Client: The target is a bacterial SiaC family regulatory phosphoprotein domain-containing protein: MESLHIQQTKTSPEVILDTEQGFVEIIGESYPENAIAFYKPVFDWLNAAMNSKSKIQVKFQLDYFNTSSSKVIMDILDSLQKYHDQNGKVKVLWLYKEDDDDMQETGEEFSSDLSLPFELKSYK

The starting binder is this nanobody: QVQLVESGGGLVQAGGSLRLSCAASGFIASGAPSAWYRQAPGKQRELVAAIDIVDNTNYADFVKGRFTISRGNAKNTVYLQMNSLSVEDTAVYYCATKKGFDIFDDEYYWGQGTQVTVSS

In silico complex, binder last:
């Protein structure tokens, strides 16, 4: 699967999918009108990377996301957890602003249901 | 396909300053942990300075506040500002950038190095 860079919009995050280095970045705010359609390239990329048994690293740096994006993020994390359960090499990094208690709590809630390596880090 | 290119080395008199640059030719992860290493003839390569994904910095003891690691605005460039140079700082300086975000993996892209020579 080739690398892909999706530019941010007012309602959707920047998404970077890098095949050579095996990473995904999702940065900004997420409330696209059709979350399933917006995130479909991410799922397609993840499926190809998992089929190749590649190392996968995912960084979330989100300032905000709505309920439909939250469901898609959960589906992404569940897919990564299944890969980890099959001995896939995966790590998730959840970055949040140090004064954003809501985003910290949301990352903690997501991680509580997972056993894959999931790290939360604050930034100024 | 990612290549790191160091620049800014050269000959400098003791007490002088140099600024090393490390530019990535290709796409690297935003905030990928990066470091400067150096190797003098007959010695092992040693860590000089490191910067992590949230821009926390770490320095070898011999730096003693003389050097500063930083990122450029585009995050594809890493700098090493070296002040108060002495003859003991003569070495080839290498930049290294992690493949992705994982600071527990030792998978790095490495530059080819830039020579720093400090004369008395």

Where does it sit?

Consultant: Mostly against the target's strands. Numbering each chain sequentially, without an antibody scheme, CDR1 meets target Ile16, Phe23 and Glu25, while CDR2 covers target Leu93, Leu95, Lys121 and Tyr123. CDR3 runs along target Gln57 and forms salt bridges with nearby lysines. These structures are computed, so every effect on binding is a prediction rather than a measurement.

Client: With that nanobody as the reference, what does alanine in place of its Ser30 do?

Consultant: It is predicted to diminish binding. Ser30 makes backbone hydrogen bonds with target Glu25 and Lys59, whereas the alanine design cannot be placed reliably. The hydroxyl may help support this polar contact.

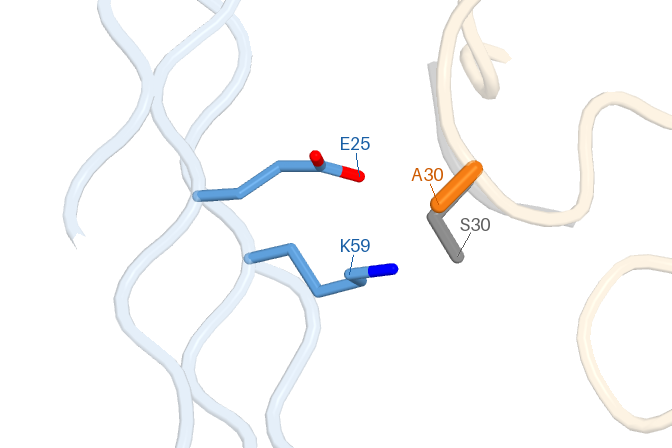
Alanine in place of binder Ser30, with the old side chain gray, the new one orange, and target Glu25 and Lys59 blue. Only one of the repeated predictions is pictured each time, with dashes for its possible hydrogen bonds; some don't hold up in repeat predictions, and the text doesn't count them.

Client: And threonine in place of Lys99?

Consultant: That design comes out behind in the prediction. Lys99 in CDR3 has a backbone hydrogen bond with target Gln57. No dependable pose emerges with threonine, whose branching near the backbone might disfavor the loop's shape.

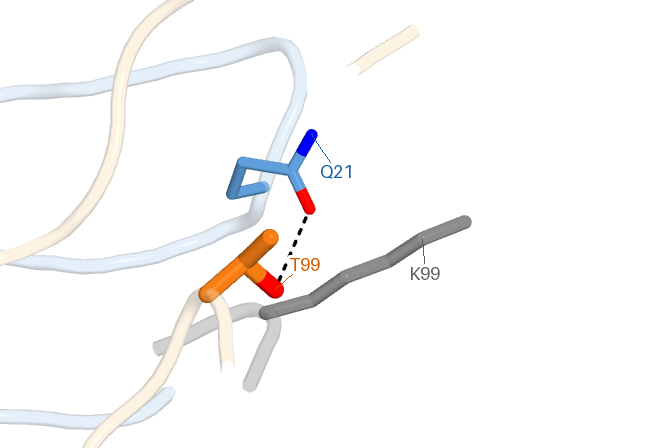
Threonine in place of binder Lys99, near target Gln21.

Client: What about tyrosine in place of Val54?

Consultant: It is expected to be a weaker binder. Val54 in CDR2 rests against target Leu95 and Tyr123. The new design's position is uncertain, but an aromatic ring may fit poorly where the compact valine sits.

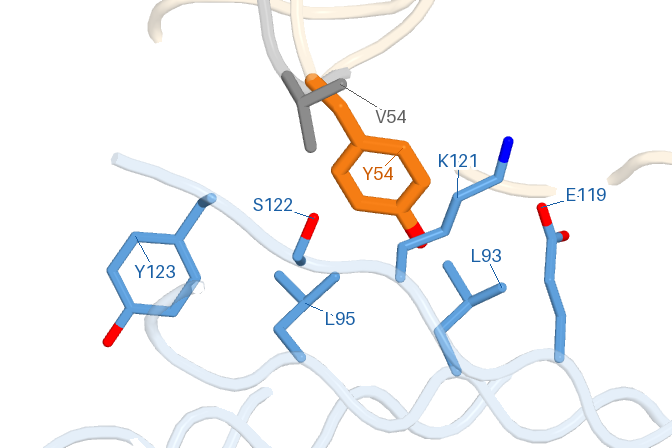
Tyrosine in place of binder Val54, beside target Leu95, Lys121 and Tyr123.

Client: Leucine in place of Val54, with histidine in place of Asp102?

Consultant: The pair is predicted to destabilize the complex. It alters the valine's nonpolar contact and removes the charge of Asp102, which pairs with target Lys91 and also has a backbone hydrogen bond with target Gln57. Without a trustworthy pose or separate changes, neither can be blamed.

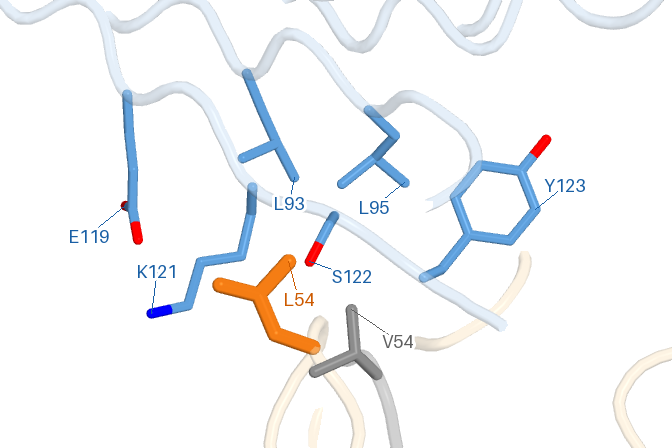
Leucine in place of binder Val54, near target Leu93, Leu95 and Tyr123.

Client: How about glycine in place of Phe27 and asparagine in place of Ala29?

Consultant: Together they are predicted to diminish binding. Both original residues lean on target Phe23, and Phe27 also touches target Ile16. The new arrangement is unresolved, though losing a ring and adding a polar amide plausibly suits this hydrophobic patch badly.

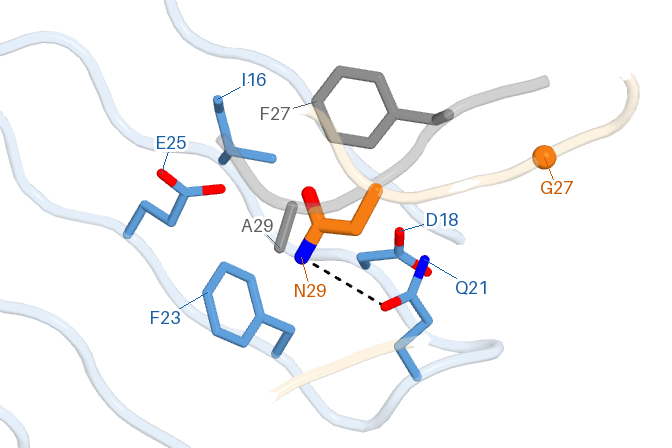
Glycine in place of binder Phe27 and asparagine in place of Ala29, by target Ile16 and Phe23.

Client: What happens with leucine in place of Phe101?

Consultant: This design falls behind the reference in the prediction. Phe101 in CDR3 lies across target Phe23, Glu25, Gln57, Val58 and Lys59. With leucine the model settles on no convincing pose, so contacts cannot explain the loss.

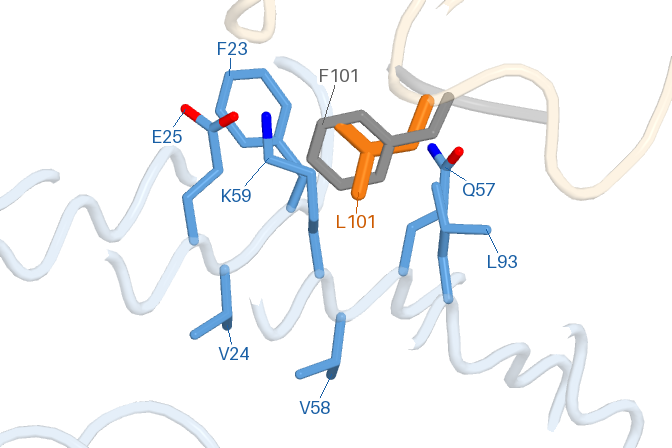
Leucine in place of binder Phe101, among target Phe23, Glu25, Gln57 and Lys59.

Client: Threonine in place of Phe27, plus glutamine in place of Gly100?

Consultant: The expected result is a weaker binder. The ring covering target Ile16 and Phe23 goes, and a side chain appears where Gly100 only grazes target Gln21, Phe23 and Gln57. Lost packing or lost flexibility could matter, but the new contacts are uncertain.

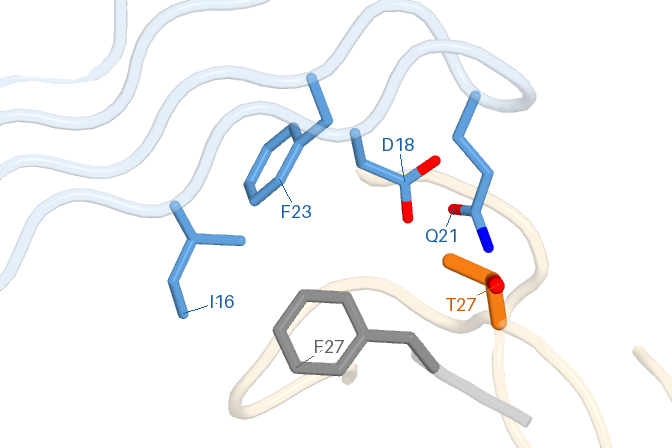
Threonine in place of binder Phe27, near target Ile16, Gln21 and Phe23.

Client: Proline in place of Ala29, with threonine in place of Ser30?

Consultant: That combination is predicted to destabilize the complex. The original residues hold CDR1 against target Phe23, Glu25 and Lys59, and the changed design has no reliable placement. Proline may constrain the backbone unfavorably, although this design does not isolate it.

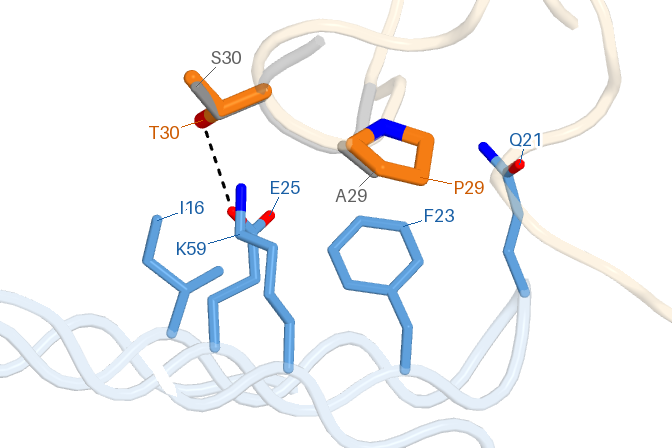
Proline in place of binder Ala29 and threonine in place of Ser30, by target Phe23, Glu25 and Lys59.

Client: What of tryptophan in place of Gly100 and tyrosine in place of Phe101?

Consultant: They come out behind in the prediction. Both add bulk where CDR3 approaches target Phe23 and Gln57. Crowding is a reasonable guess, with no firm pose to confirm it.

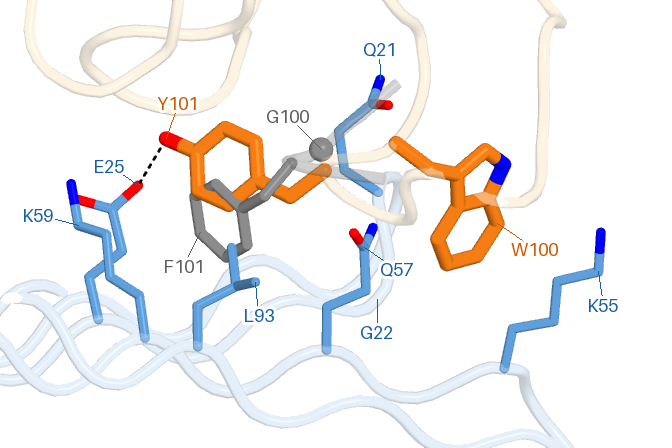
Tryptophan in place of binder Gly100 and tyrosine in place of Phe101, near target Gln21, Gln57 and Lys59.

Client: Proline in place of Ala29, paired with valine in place of Ile53?

Consultant: This is predicted to diminish binding, leaving the starting nanobody as the reference. Ala29 touches target Phe23, while Ile53 reaches target Lys59, Leu93 and Lys121. Valine's shorter reach or proline's rigidity could be responsible; the modelled complex is too uncertain to say.

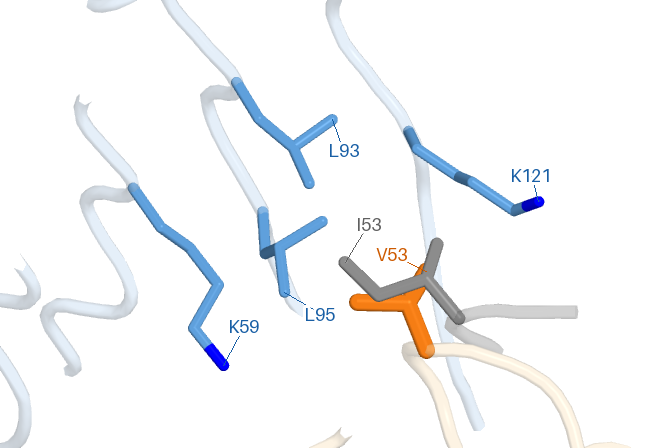
Valine in place of binder Ile53, beside target Lys59, Leu93 and Lys121.

Client: And alanine in place of Lys98?

Consultant: It comes out ahead in the prediction and becomes the reference. Neither residue keeps a steady contact with the target, and binder Asp102 loses its backbone hydrogen bond with target Gln57, so contacts do not explain the gain. An indirect effect on CDR3's shape is possible.

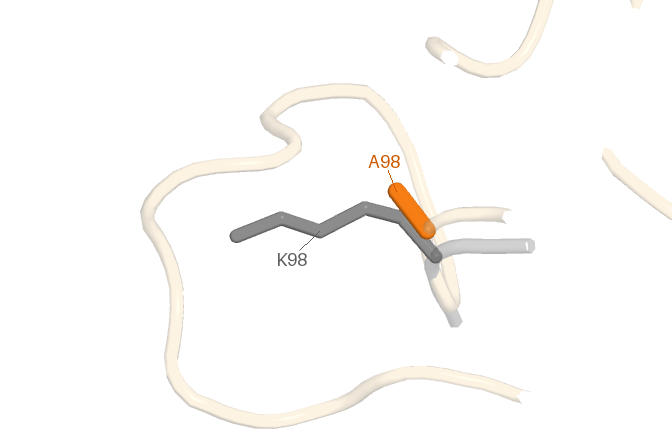
Alanine in place of binder Lys98, with no target residue close enough to draw.

Client: What does tryptophan in place of Phe101 do?

Consultant: It is expected to make a weaker binder. Both rings touch target Phe23, Glu25, Gln57, Val58, Lys59 and Leu93, and the backbone hydrogen bond with Gln57 persists. The larger ring gains no new partner, but the contacts reveal no clear cause.

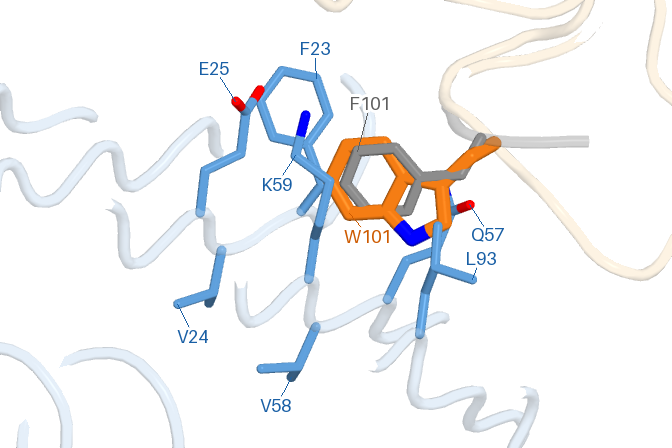
Tryptophan in place of binder Phe101, among target Phe23, Gln57, Lys59 and Leu93.

Client: Threonine in place of Ile53, with glutamate in place of Val54?

Consultant: These are predicted to destabilize the complex greatly. In the reference, the two nonpolar residues together cover target Leu93, Leu95, Lys121 and Tyr123, and their replacements leave no credible pose. Burying a hydroxyl and a charge on this largely hydrophobic surface is probably costly, even with a lysine nearby.

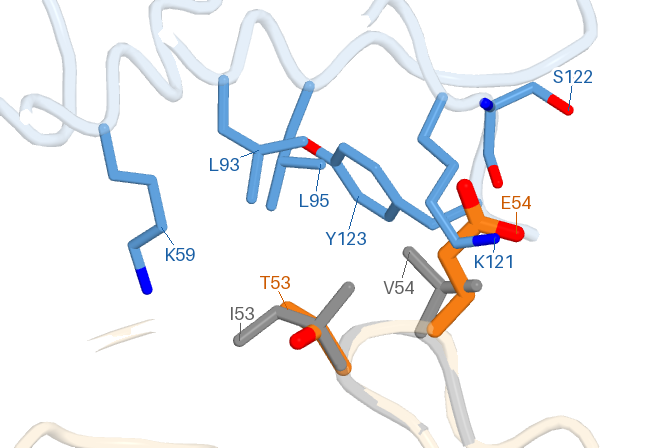
Threonine in place of binder Ile53 and glutamate in place of Val54, laid onto the reference pose by target Leu93, Leu95, Lys121 and Tyr123.

Client: Threonine in place of Ser30, with leucine in place of Ile103?

Consultant: The pair is predicted to boost binding, and both enter the reference. Thr30 keeps the backbone hydrogen bonds with target Glu25 and Lys59 and adds a hydrogen bond to Glu25, whose carboxylate suits a hydroxyl. Neither residue at binder position 103 contacts the target consistently here. The added bond may help, but the credit cannot be divided.

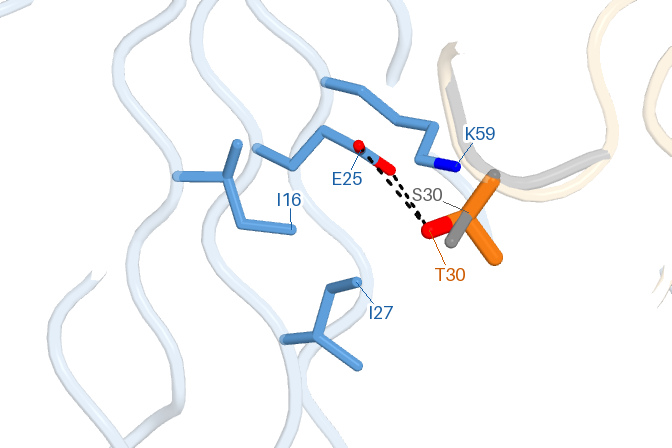
Threonine in place of binder Ser30, beside target Glu25 and Lys59.

Client: What about proline in place of Ala29 by itself?

Consultant: It comes out far behind in the prediction. Proline still touches target Phe23, but binder Phe27 loses its contact with that ring, and binder Lys99 loses its backbone hydrogen bond with target Gln57. This suggests that a constrained CDR1 backbone disturbs the surrounding interface.

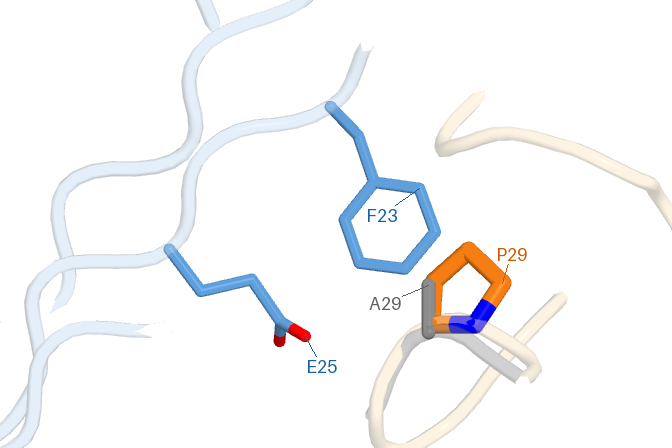
Proline in place of binder Ala29, near target Phe23 and Glu25.

Client: Leucine in place of Phe101, together with glycine in place of Asp102?

Consultant: This design is expected to be a stronger binder and becomes the reference. Leu101 keeps the ring's contacts except target Leu93. Gly102 gives up the salt bridge with target Lys91 and makes a backbone hydrogen bond with target Gln57, as binder Leu103 now does too. Target Gln21 gains packing from binder Lys99 and a backbone hydrogen bond with binder Gly100. Meanwhile, the extra bond from binder Thr30 to target Glu25 disappears, as does the one from Lys99 to target Gln57.

Glycine's flexibility may let CDR3 settle along the strand. Leucine alone falls behind, but in an earlier reference, so neither change is isolated here.

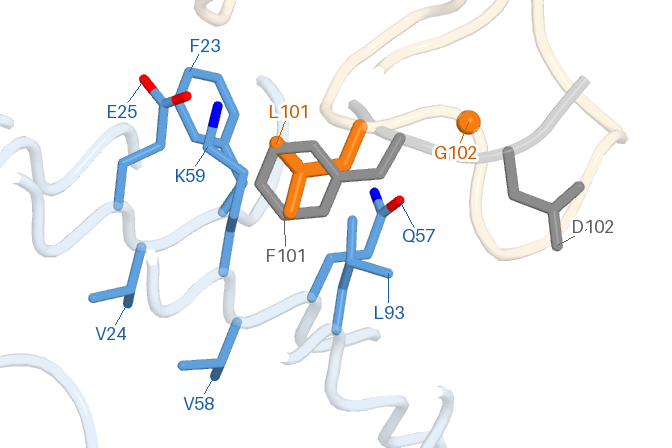
Leucine in place of binder Phe101 and glycine in place of Asp102, by target Phe23, Gln57 and Lys59.

Client: Serine in place of Ala29, with threonine in place of Tyr109?

Consultant: They are predicted to diminish binding. Ser29 still meets target Phe23, but Thr109 lacks the tyrosine's contact with target Gln21. Either the shorter reach or a hydroxyl beside a nonpolar ring could account for it.

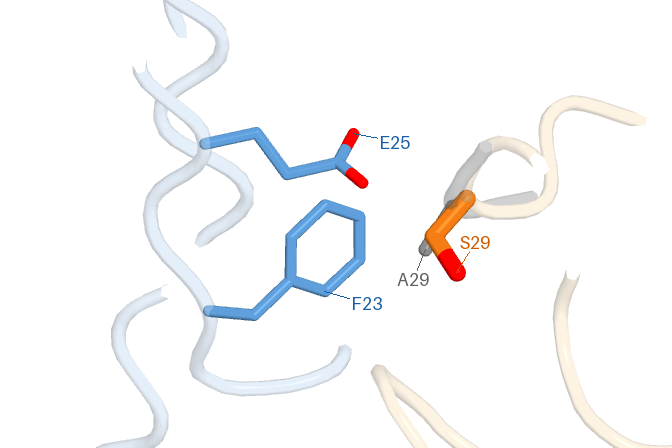
Serine in place of binder Ala29, near target Phe23 and Glu25.

Client: Which design is best overall?

Consultant: The one carrying Thr30, Ala98, Leu101, Gly102 and Leu103, which comes out far ahead of the start in the prediction and has a confidently modelled interface: QVQLVESGGGLVQAGGSLRLSCAASGFIATGAPSAWYRQAPGKQRELVAAIDIVDNTNYADFVKGRFTISRGNAKNTVYLQMNSLSVEDTAVYYCATAKGLGLFDDEYYWGQGTQVTVSS

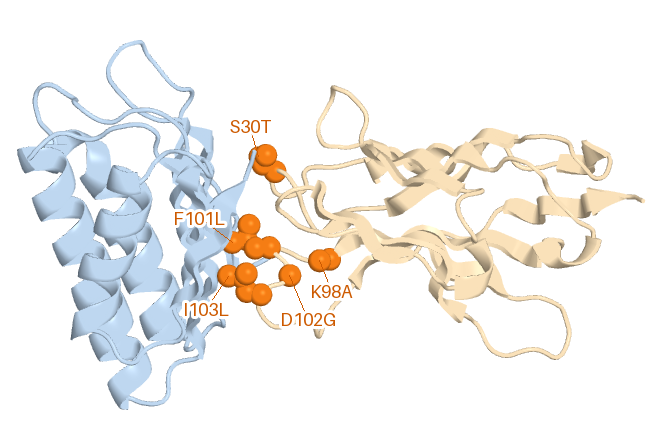
The whole final complex, with the target pale blue, the binder pale orange and side chains that differ from the start as orange spheres.

Client: So what does this target want from a binder?

Consultant: The predictions favor a CDR3 that hydrogen-bonds through the backbone, with Gly100 meeting target Gln21, and Leu101, Gly102 and Leu103 meeting target Gln57. Leucine at 101 is favored in company with glycine at 102. In the best design, binder Leu103 and Phe104 also pack around target Gln57 and Lys91, and binder Asp52 and Asp106 pair with target Lys121 and Lys55, respectively. Alanine is preferred to lysine at binder position 98, despite having no steady contact.

In CDR1, they favor aromatic Phe27 and small Ala29 over target Phe23, with a hydroxyl-bearing residue at 30 beside target Glu25. In CDR2, they favor nonpolar Ile53 and compact Val54 against target Leu93, Leu95 and Tyr123. They disfavor proline at binder position 29, threonine at 99, a polar pair at 53 and 54, and extra bulk at 54 or 101. Keeping binder Phe27, Ile53, Gly100 and Tyr109 looks prudent, though that evidence comes only from paired changes.